# Nanobody variants against a NusG-like domain protein

The target is a NusG-like N-terminal domain-containing protein from Vibrionaceae.

Target sequence: MHHYRWYAVYTHFNEEKVLRDELLAKGYEVYLPERKLWETLGNRRRVTYEPLFKCHLFVRTTPEGLKNVKQAQGFSHLVRYGKYVATISESHIIKIKTILYYYEDATSVSNSNVEGLAVAVVNGPLKGMIGVLPAGEGERPIAMEIGQLGYSVNVTVPMDTIFRTQVPSVA

Starting nanobody, numbered sequentially along the chain: EVQLVESGGGLVQPGGSLTLSCAASGFTFSNYIMAWYRQAPGKKRELVAFITTDGDTDYMDSVKGRFTISRDNAKNSVYLQMNSLRAEDTAVYYCAAFTISSPDFSWGQGTLVTVSS

Backbone model:
């Protein structure tokens, strides 16, 4: 009888993991997408993880449950899309998880900075996804819009796995 | 201990059908998203289909209309019905289980599907 949704939450700077851990401890389902980073420290290499979307995470709850989310440490505000609280589908979350599992170079980019040629991925782990290939030459990331967050994920895929699409006749 | 065991793979002619099964144990099955991935020789593993805890499904474009994923929470099993098989569907098929919160995937050992005339 209550409708659960995945809500986008904006955190205070560098407090994504703090908020995640507190909400998990309170029994919420939380997703903080993180990218893998290799760091060189002298003659050593180590792996660290950083948020894919800085100051963002997702929490699955009801409108009533959001009241408690707002009181958790690290919470800044709910992300909005127009006049509404931004949500994301589980399908988009699963696509983000798949991207992060297979692609170490994944980054985020604001949709206002995305420009280029519409392409489809025709082979590999992201087969079937639609993206935007920026102008230029050689291997470069394609931007794949993920939901209605105002952000896309940049992923470098082999050029022979993408195909220029026709201009869609979309209503 | 999480275990996923795939079965049902084999050799089939183009246009034929197979049903893959995955039996799960060691976790609360109804709380996990279940998925089928596949890997052709020399290629990276790709997502084929998934089914959420609420029963919502999605498919890669090339299998839509031909493949159907389903789950039976009472039997801790997920299935992939594959119809109208093509040579391009030849791969090792892997069952996967995960939750949104965890970064980890659990994988089965895989079952081989060969589509050959």
């Amino acid at each position: 009888m209550h409708h659960y949704r995945w809500y986008a939450v904006y955190t205070h700077f560098n407090e994504e993991k703090v908020l995640r851990d507190e909400l998990l401890a309170k029994g919420y389902e939380v997703y903080l997408p993180e990218r893998k980073l290799w760091e060189t420290l002298g003659n050593r290499r180590r792996v660290t993880y950083e948020p894919l979307f800085k100051c963002h995470l997702f929490v699955r709850t009801t409108p009533e449950g959001l009241k408690n989310v707002k009181q958790a440490q690290g919470f800044s505000h709910l992300v909005r899309y127009g006049k509404y609280v931004a949500t994301i589908s589980e399908s988009h979350i699963i696509k983000i998880k798949t991207i992060l599992y297979y692609y170490e170079d994944a980054t985020s980019v604001s949709n206002s900075n995305v420009e280029g040629l519409a392409v489809a991925v025709v082979n590999g782990p992201l087969k079937g996804m639609i993206g935007v290939l920026p102008a230029g030459e050689g291997e470069r990331p394609i931007a794949m819009e993920i939901g209605q967050l105002g952000y896309s994920v940049n992923v470098t895929v082999p050029m022979d796995t993408i195909f220029r699409t026709q201009v869609p006749s979309v209503a | 201990e999480v275990q996923l065991v795939e079965s049902g793979g084999g050799l089939v002619q183009p246009g034929g059908s197979l049903t893959l099964s995955c039996a799960a144990s060691g976790f609360t099955f109804s709380n996990y998203i279940m998925a089928w991935y596949r890997q052709a020789p020399g290629k990276k593993r790709e997502l084929v289909a998934f089914i959420t805890t609420d029963g919502d499904t999605d498919y890669m474009d090339s299998v839509k209309g031909r493949f159907t994923i389903s789950r039976d929470n009472a039997k801790n099993s997920v299935y992939l019905q594959m119809n109208s098989l093509r040579a391009e569907d030849t791969a090792v098929y892997y069952c996967a289980a995960f939750t949104i919160s965890s970064p980890d995937f659990s994988w089965g050992q895989g079952t081989l599907v060969t589509v050959s005339s």

All structures and binding outcomes here are computed predictions, not measurements.

## 1. Ile100 to Gly, Ser101 to Phe

Does changing the binder's Ile100 to Gly and Ser101 to Phe favour or disfavour binding?

It disfavours predicted binding. In the starting CDR3 loop, Ile100 nestles against target Trp6, Tyr31 and Ile93, while Ser101 hydrogen-bonds to the backbone of target Val30. The variant has no reliable pose, plausibly because neither new side chain can fill those roles.

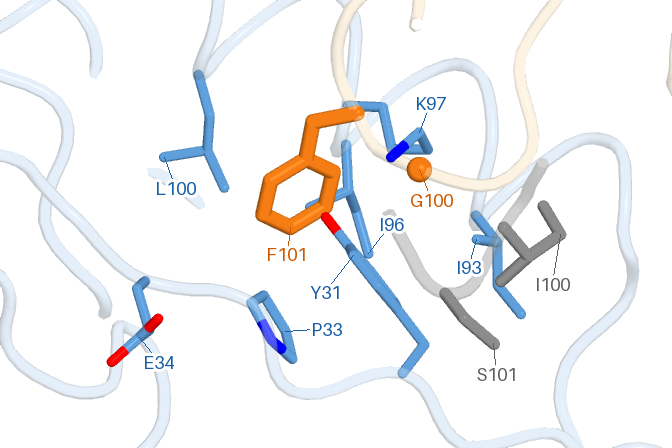
Ile100 to Gly and Ser101 to Phe, overlaid on the earlier pose near target Tyr31, Ile93 and Lys97, with old side chains grey, new ones orange and target residues blue. In every panel, a dashed line is a polar contact in that particular model; a bond that most other predictions lack is treated as absent in the text.

## 2. Ile100 to Asn, Ser101 to Tyr

True or false: would Ile100 to Asn with Ser101 to Tyr outperform the working design, still the starting sequence?

False, it is predicted to underperform, and its placement is uncertain. Asparagine is close to isoleucine in size, but its polar amide probably suits the hydrophobic patch poorly. The tyrosine may also contribute.

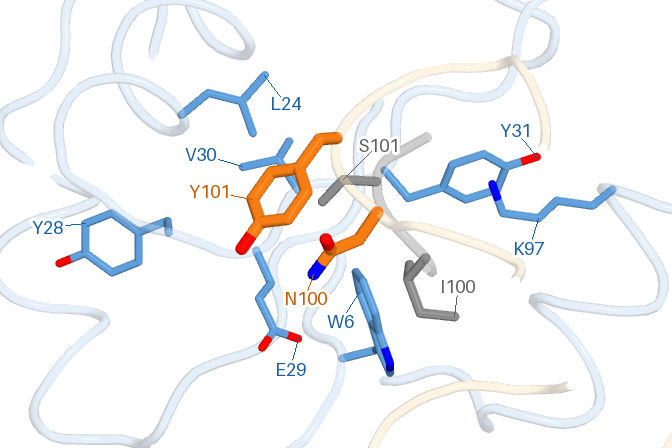
Ile100 to Asn and Ser101 to Tyr, with target Trp6, Val30 and Tyr31.

## 3. Phe50 to Leu, Ile100 to Val

Would Phe50 to Leu with Ile100 to Val make a stronger or weaker binder?

Weaker, by prediction. Phe50 in CDR2 rests on Ser91 and Ile94 of a target helix. Both replacements are hydrophobic but smaller, suggesting that size matters too, though no dependable pose shows what changes.

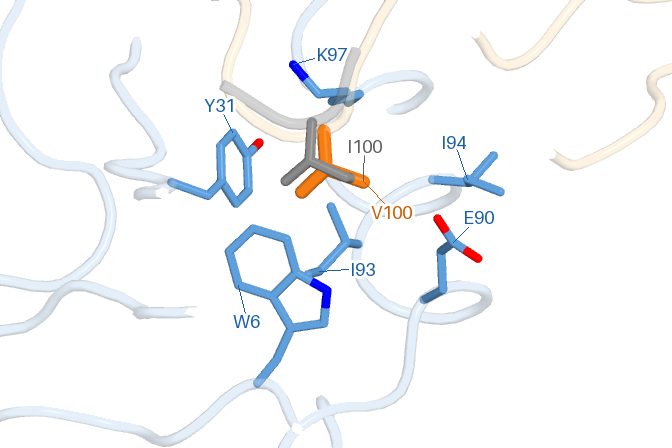
Ile100 to Val, with target Trp6, Tyr31 and Ile93.

## 4. Phe50 to Thr, Thr52 to Trp

Does Phe50 to Thr with Thr52 to Trp favour or disfavour binding?

It is predicted to do neither, so the working design stays. In CDR2, Thr52 only grazes target Glu90, whereas tryptophan covers Glu90, Ile93 and Ile94. Thr50 keeps target Ile94 but gives up Ser91, and binder Asp54 and Asp56 approach the like-charged Glu90. Gains and losses seem to cancel.

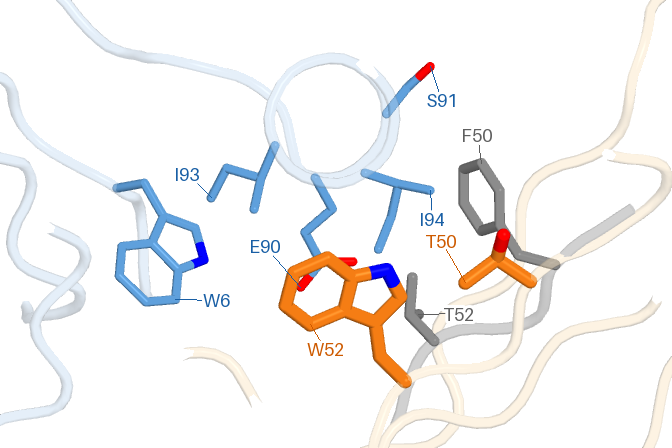
Phe50 to Thr and Thr52 to Trp, with target Glu90, Ser91 and Ile94.

## 5. Thr53 to Arg

True or false: would Thr53 to Arg outperform the working design?

True, and the predicted gain is large. This CDR2 threonine makes no lasting contact, but the long, positive arginine forms salt bridges with target Glu29 and Glu90. These apparently outweigh repulsion from nearby target Arg60. This variant becomes the working design.

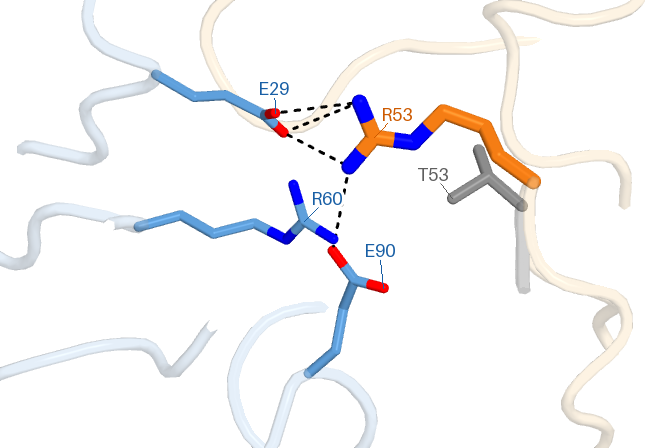
Thr53 to Arg, with target Glu29, Arg60 and Glu90.

## 6. Ile33 to Phe

If Ile33 were changed to Phe, would the binder be stronger or weaker?

Weaker, as modelled. The larger CDR1 residue keeps contact with target Ile94 and adds Glu90, but binder Asp54 loses its salt bridge to target Arg60, and binder Ile100 slips off Glu90. In these surroundings, accommodating the ring may cost more than it earns.

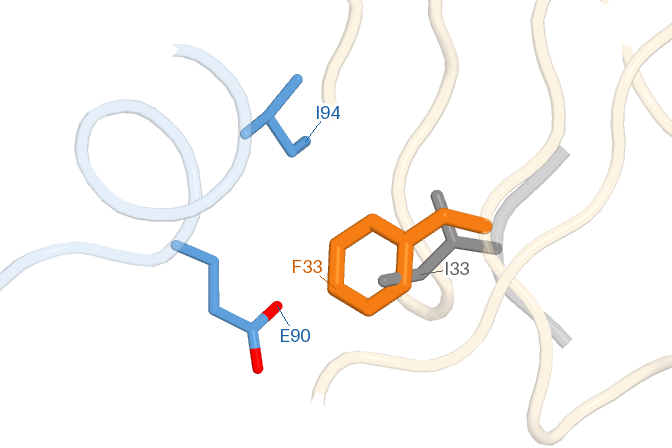
Ile33 to Phe, with target Glu90 and Ile94.

## 7. Asp54 to Pro, Phe98 to His

Does Asp54 to Pro with Phe98 to His favour or disfavour binding?

It disfavours computed binding. Proline in CDR2 cannot keep the salt bridge to target Arg60. Histidine in CDR3 still lies against target Ile94 and Lys97, but is more polar than phenylalanine. Either replacement could be responsible.

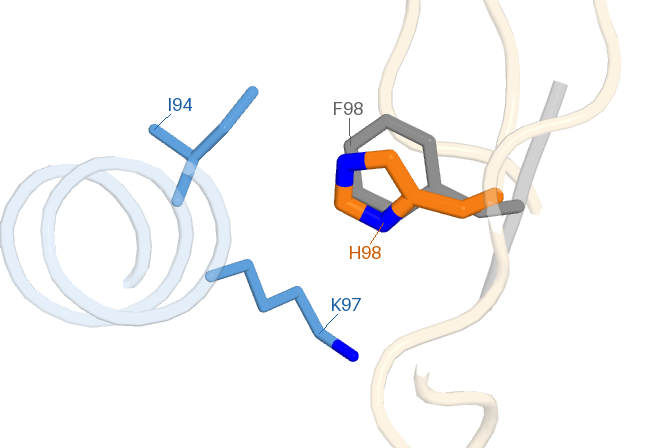
Phe98 to His, with target Ile94 and Lys97.

## 8. Ile100 to Asn, Ser101 to Phe

True or false: would Ile100 to Asn with Ser101 to Phe outperform the working design?

False, it is predicted to fall far short, with no trustworthy pose. Even Arg53 apparently cannot compensate for removing both the hydrophobic side chain facing target Trp6 and Tyr31 and the hydroxyl facing target Val30.

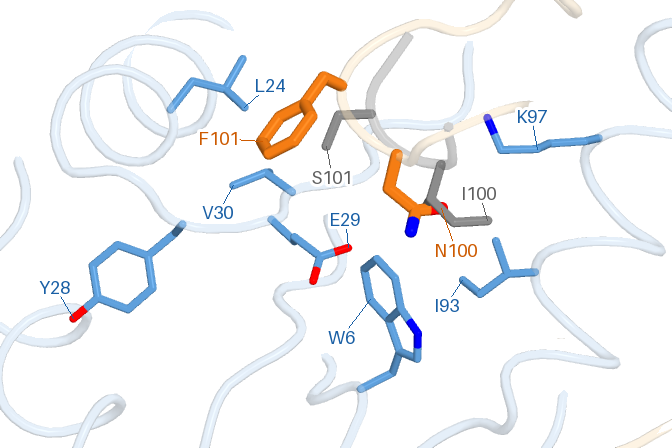
Ile100 to Asn and Ser101 to Phe, with target Trp6, Val30 and Ile93.

## 9. Ser101 to Leu

Would Ser101 to Leu make a stronger or weaker binder?

Much weaker, by prediction. Leucine touches target Val30, but its side chain cannot hydrogen-bond to that backbone as serine does. Binder Ile100 and Phe105 also lose some packing. This lone replacement suggests that position 101 needs a polar group.

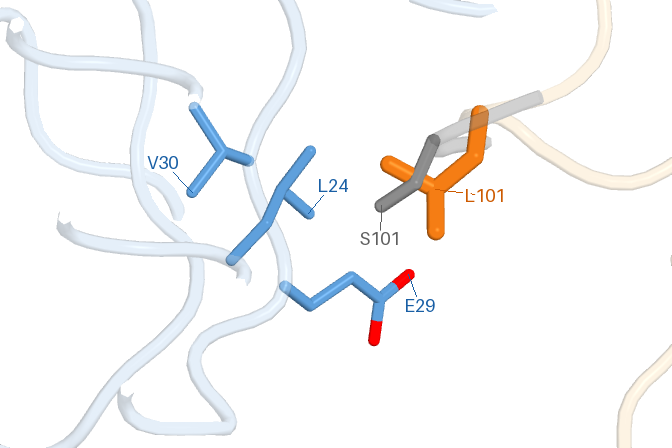
Ser101 to Leu, with target Leu24, Glu29 and Val30.

## 10. Arg53 to Lys, Phe105 to Ile

Does Arg53 to Lys with Phe105 to Ile favour or disfavour binding?

It disfavours modelled binding. Lysine bridges to target Glu29 but not Glu90, perhaps because it lacks arginine's broad charged group. In CDR3, Ile105 retains target Tyr101 but loses Lys97. The effects cannot be separated.

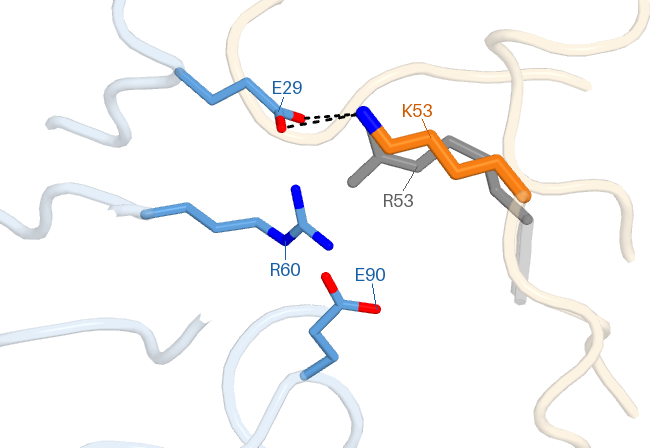
Arg53 to Lys, with target Glu29, Arg60 and Glu90.

## 11. Ile33 to Phe, Phe98 to Ile

True or false: would Ile33 to Phe with Phe98 to Ile outperform the working design?

True, it is predicted to bind better, and both replacements are kept. Phe33 spans target Glu90 and Ile94, while Ile98 leaves Ile94 and stays on target Lys97. Framework Glu46 also gains a salt bridge to target Lys127. Since Phe33 alone is unfavourable, rings at both 33 and 98 may crowd each other around Ile94.

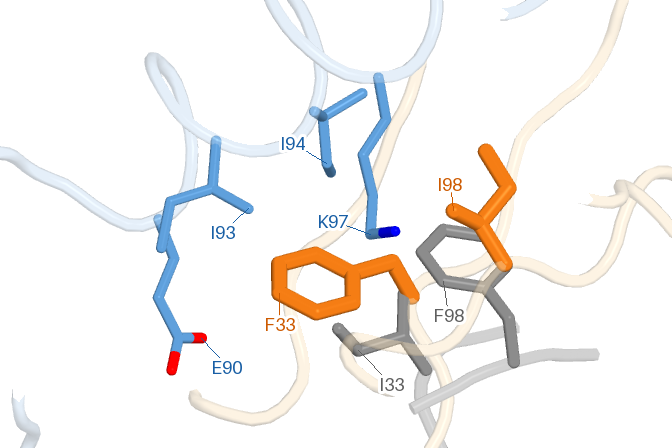
Ile33 to Phe and Phe98 to Ile, with target Glu90, Ile94 and Lys97.

## 12. Asp54 to Gln, Phe105 to Pro

Would Asp54 to Gln with Phe105 to Pro make a stronger or weaker binder?

Weaker, as computed. Asp54 now sits near target Glu90, so glutamine removes a like charge. However, Phe105 covers target Lys97, Thr98 and Tyr101, whereas proline reaches only Tyr101, and binder Glu46 loses its salt bridge. These losses probably outweigh any relief.

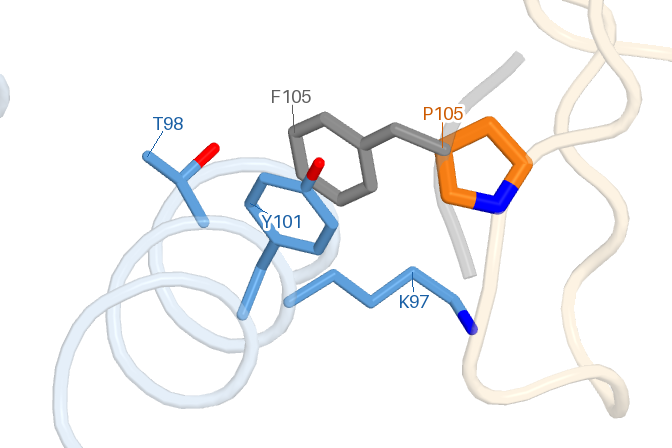
Phe105 to Pro, with target Lys97, Thr98 and Tyr101.

## 13. Met34 to Phe, Ser101 to Gln

Does Met34 to Phe with Ser101 to Gln favour or disfavour binding?

It favours predicted binding, and both enter the working design. By this stage Ser101 has no persistent contact, and the longer glutamine restores the hydrogen bond to the backbone of target Val30. In CDR1, Met34 has no stable contact and Phe34 merely brushes target Ile94, so any effect there may be indirect. Neither replacement is tested alone.

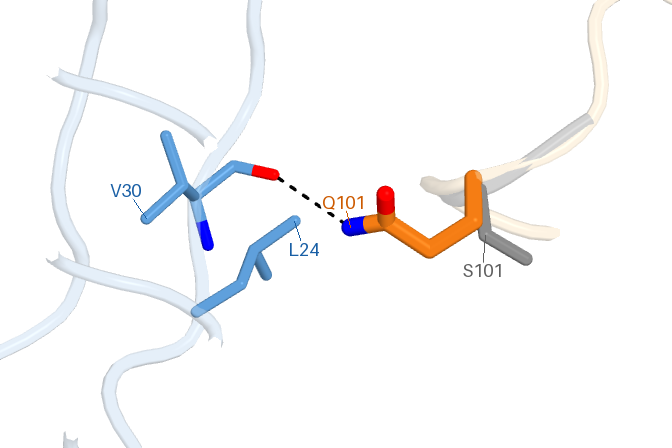
Ser101 to Gln, with target Leu24 and Val30.

## 14. Thr52 to Asn, Ser102 to Gly

True or false: would Thr52 to Asn with Ser102 to Gly outperform the working design?

False, it is expected to underperform. Asn52 trades packing against target Glu90 for a hydrogen bond, and Gly102 keeps the backbone hydrogen bond to target Lys97. These contacts do not explain the decline, though glycine may loosen CDR3, and binder Tyr37, Glu46 and Phe50 lose some packing.

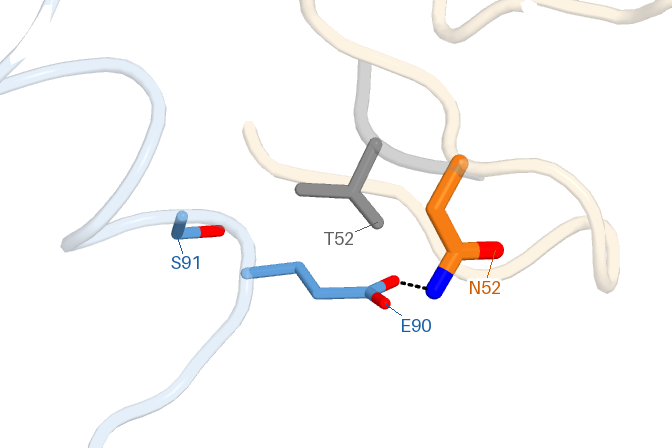
Thr52 to Asn, with target Glu90 and Ser91.

## 15. Thr99 to Pro, Ile100 to Pro

Would Thr99 to Pro with Ile100 to Pro make a stronger or weaker binder?

Far weaker, by prediction. Both positions retain backbone hydrogen bonds to target Lys97, but Pro100 loses target Trp6, Tyr31 and Ile93. Binder Asp58 also loses its salt bridge to target Lys95. Backbone bonding seems insufficient without the hydrophobic anchor, and adjacent prolines may strain the loop.

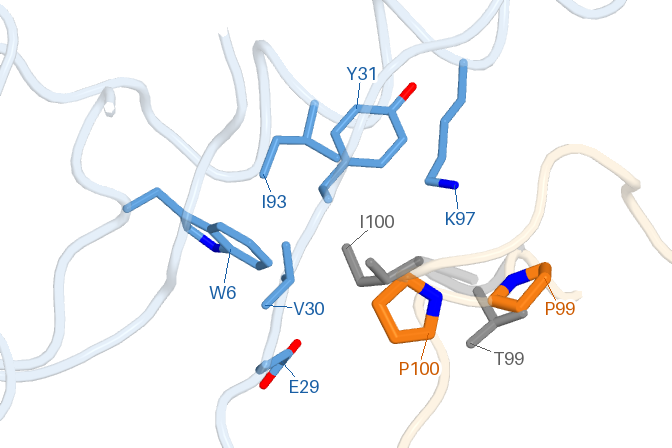
Thr99 to Pro and Ile100 to Pro, with target Trp6, Tyr31, Ile93 and Lys97.

## 16. Phe33 to Asn

Does Phe33 to Asn favour or disfavour binding?

It disfavours modelled binding. Asparagine still touches target Glu90 and Ile94 and adds a hydrogen bond to Glu90, but binder Ile98 loses the contact with Ile94 that it regains in variant 13. A hydrophobic cover probably suits this spot better than an amide.

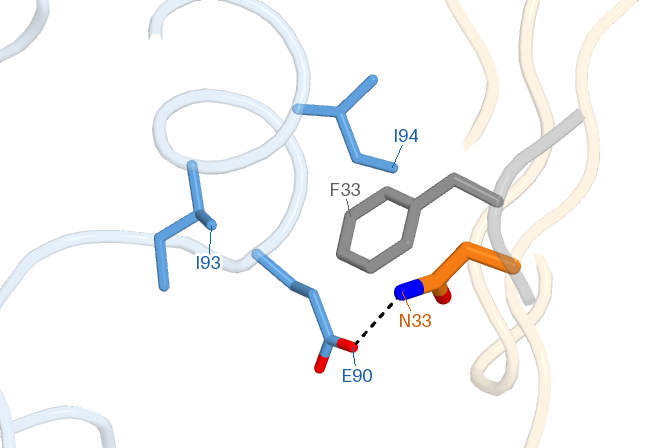
Phe33 to Asn, with target Glu90, Ile93 and Ile94.

## 17. Thr52 to Asn, Ile100 to Glu

True or false: would Thr52 to Asn with Ile100 to Glu outperform the working design?

False, predicted binding is far worse, and no convincing pose emerges. Burying a charge against target Trp6, Tyr31 and Ile93 would likely be costly, although replacing Thr52 beside target Glu90 may contribute.

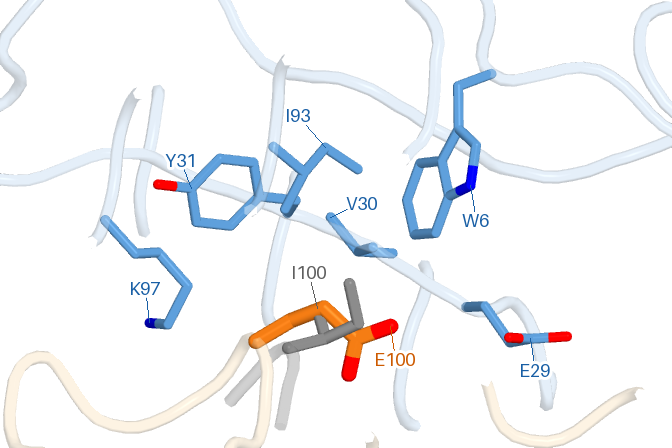
Ile100 to Glu, with target Trp6, Tyr31 and Ile93.

## What this target wants from a binder

The best design is variant 13, predicted to bind far better than the start, with moderate confidence in its interface. It carries Ile33 to Phe, Met34 to Phe, Thr53 to Arg, Phe98 to Ile and Ser101 to Gln.

Final sequence: EVQLVESGGGLVQPGGSLTLSCAASGFTFSNYFFAWYRQAPGKKRELVAFITRDGDTDYMDSVKGRFTISRDNAKNSVYLQMNSLRAEDTAVYYCAAITIQSPDFSWGQGTLVTVSS

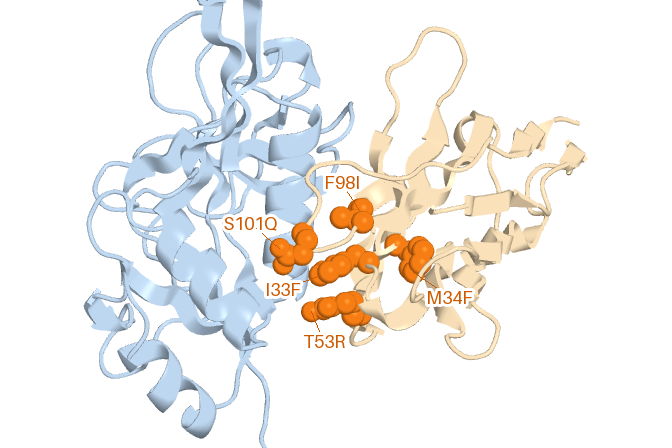
The final complex, with the target pale blue, the binder pale orange and side chains that differ from the start as orange spheres.

The predictions favour isoleucine at binder position 100 against target Trp6, Tyr31 and Ile93, a hydrogen-bonding side chain at 101 for the target's Val30 backbone, and arginine at 53 between target Glu29 and Glu90. Along the target helix, they favour hydrophobic cover from Phe33 paired with Ile98. Paired replacements also support keeping Phe105 and, less clearly, Phe50.

They disfavour variants with small, polar, charged or proline residues at 100, leucine or aromatic rings at 101, asparagine at 33, or phenylalanine at both 33 and 98.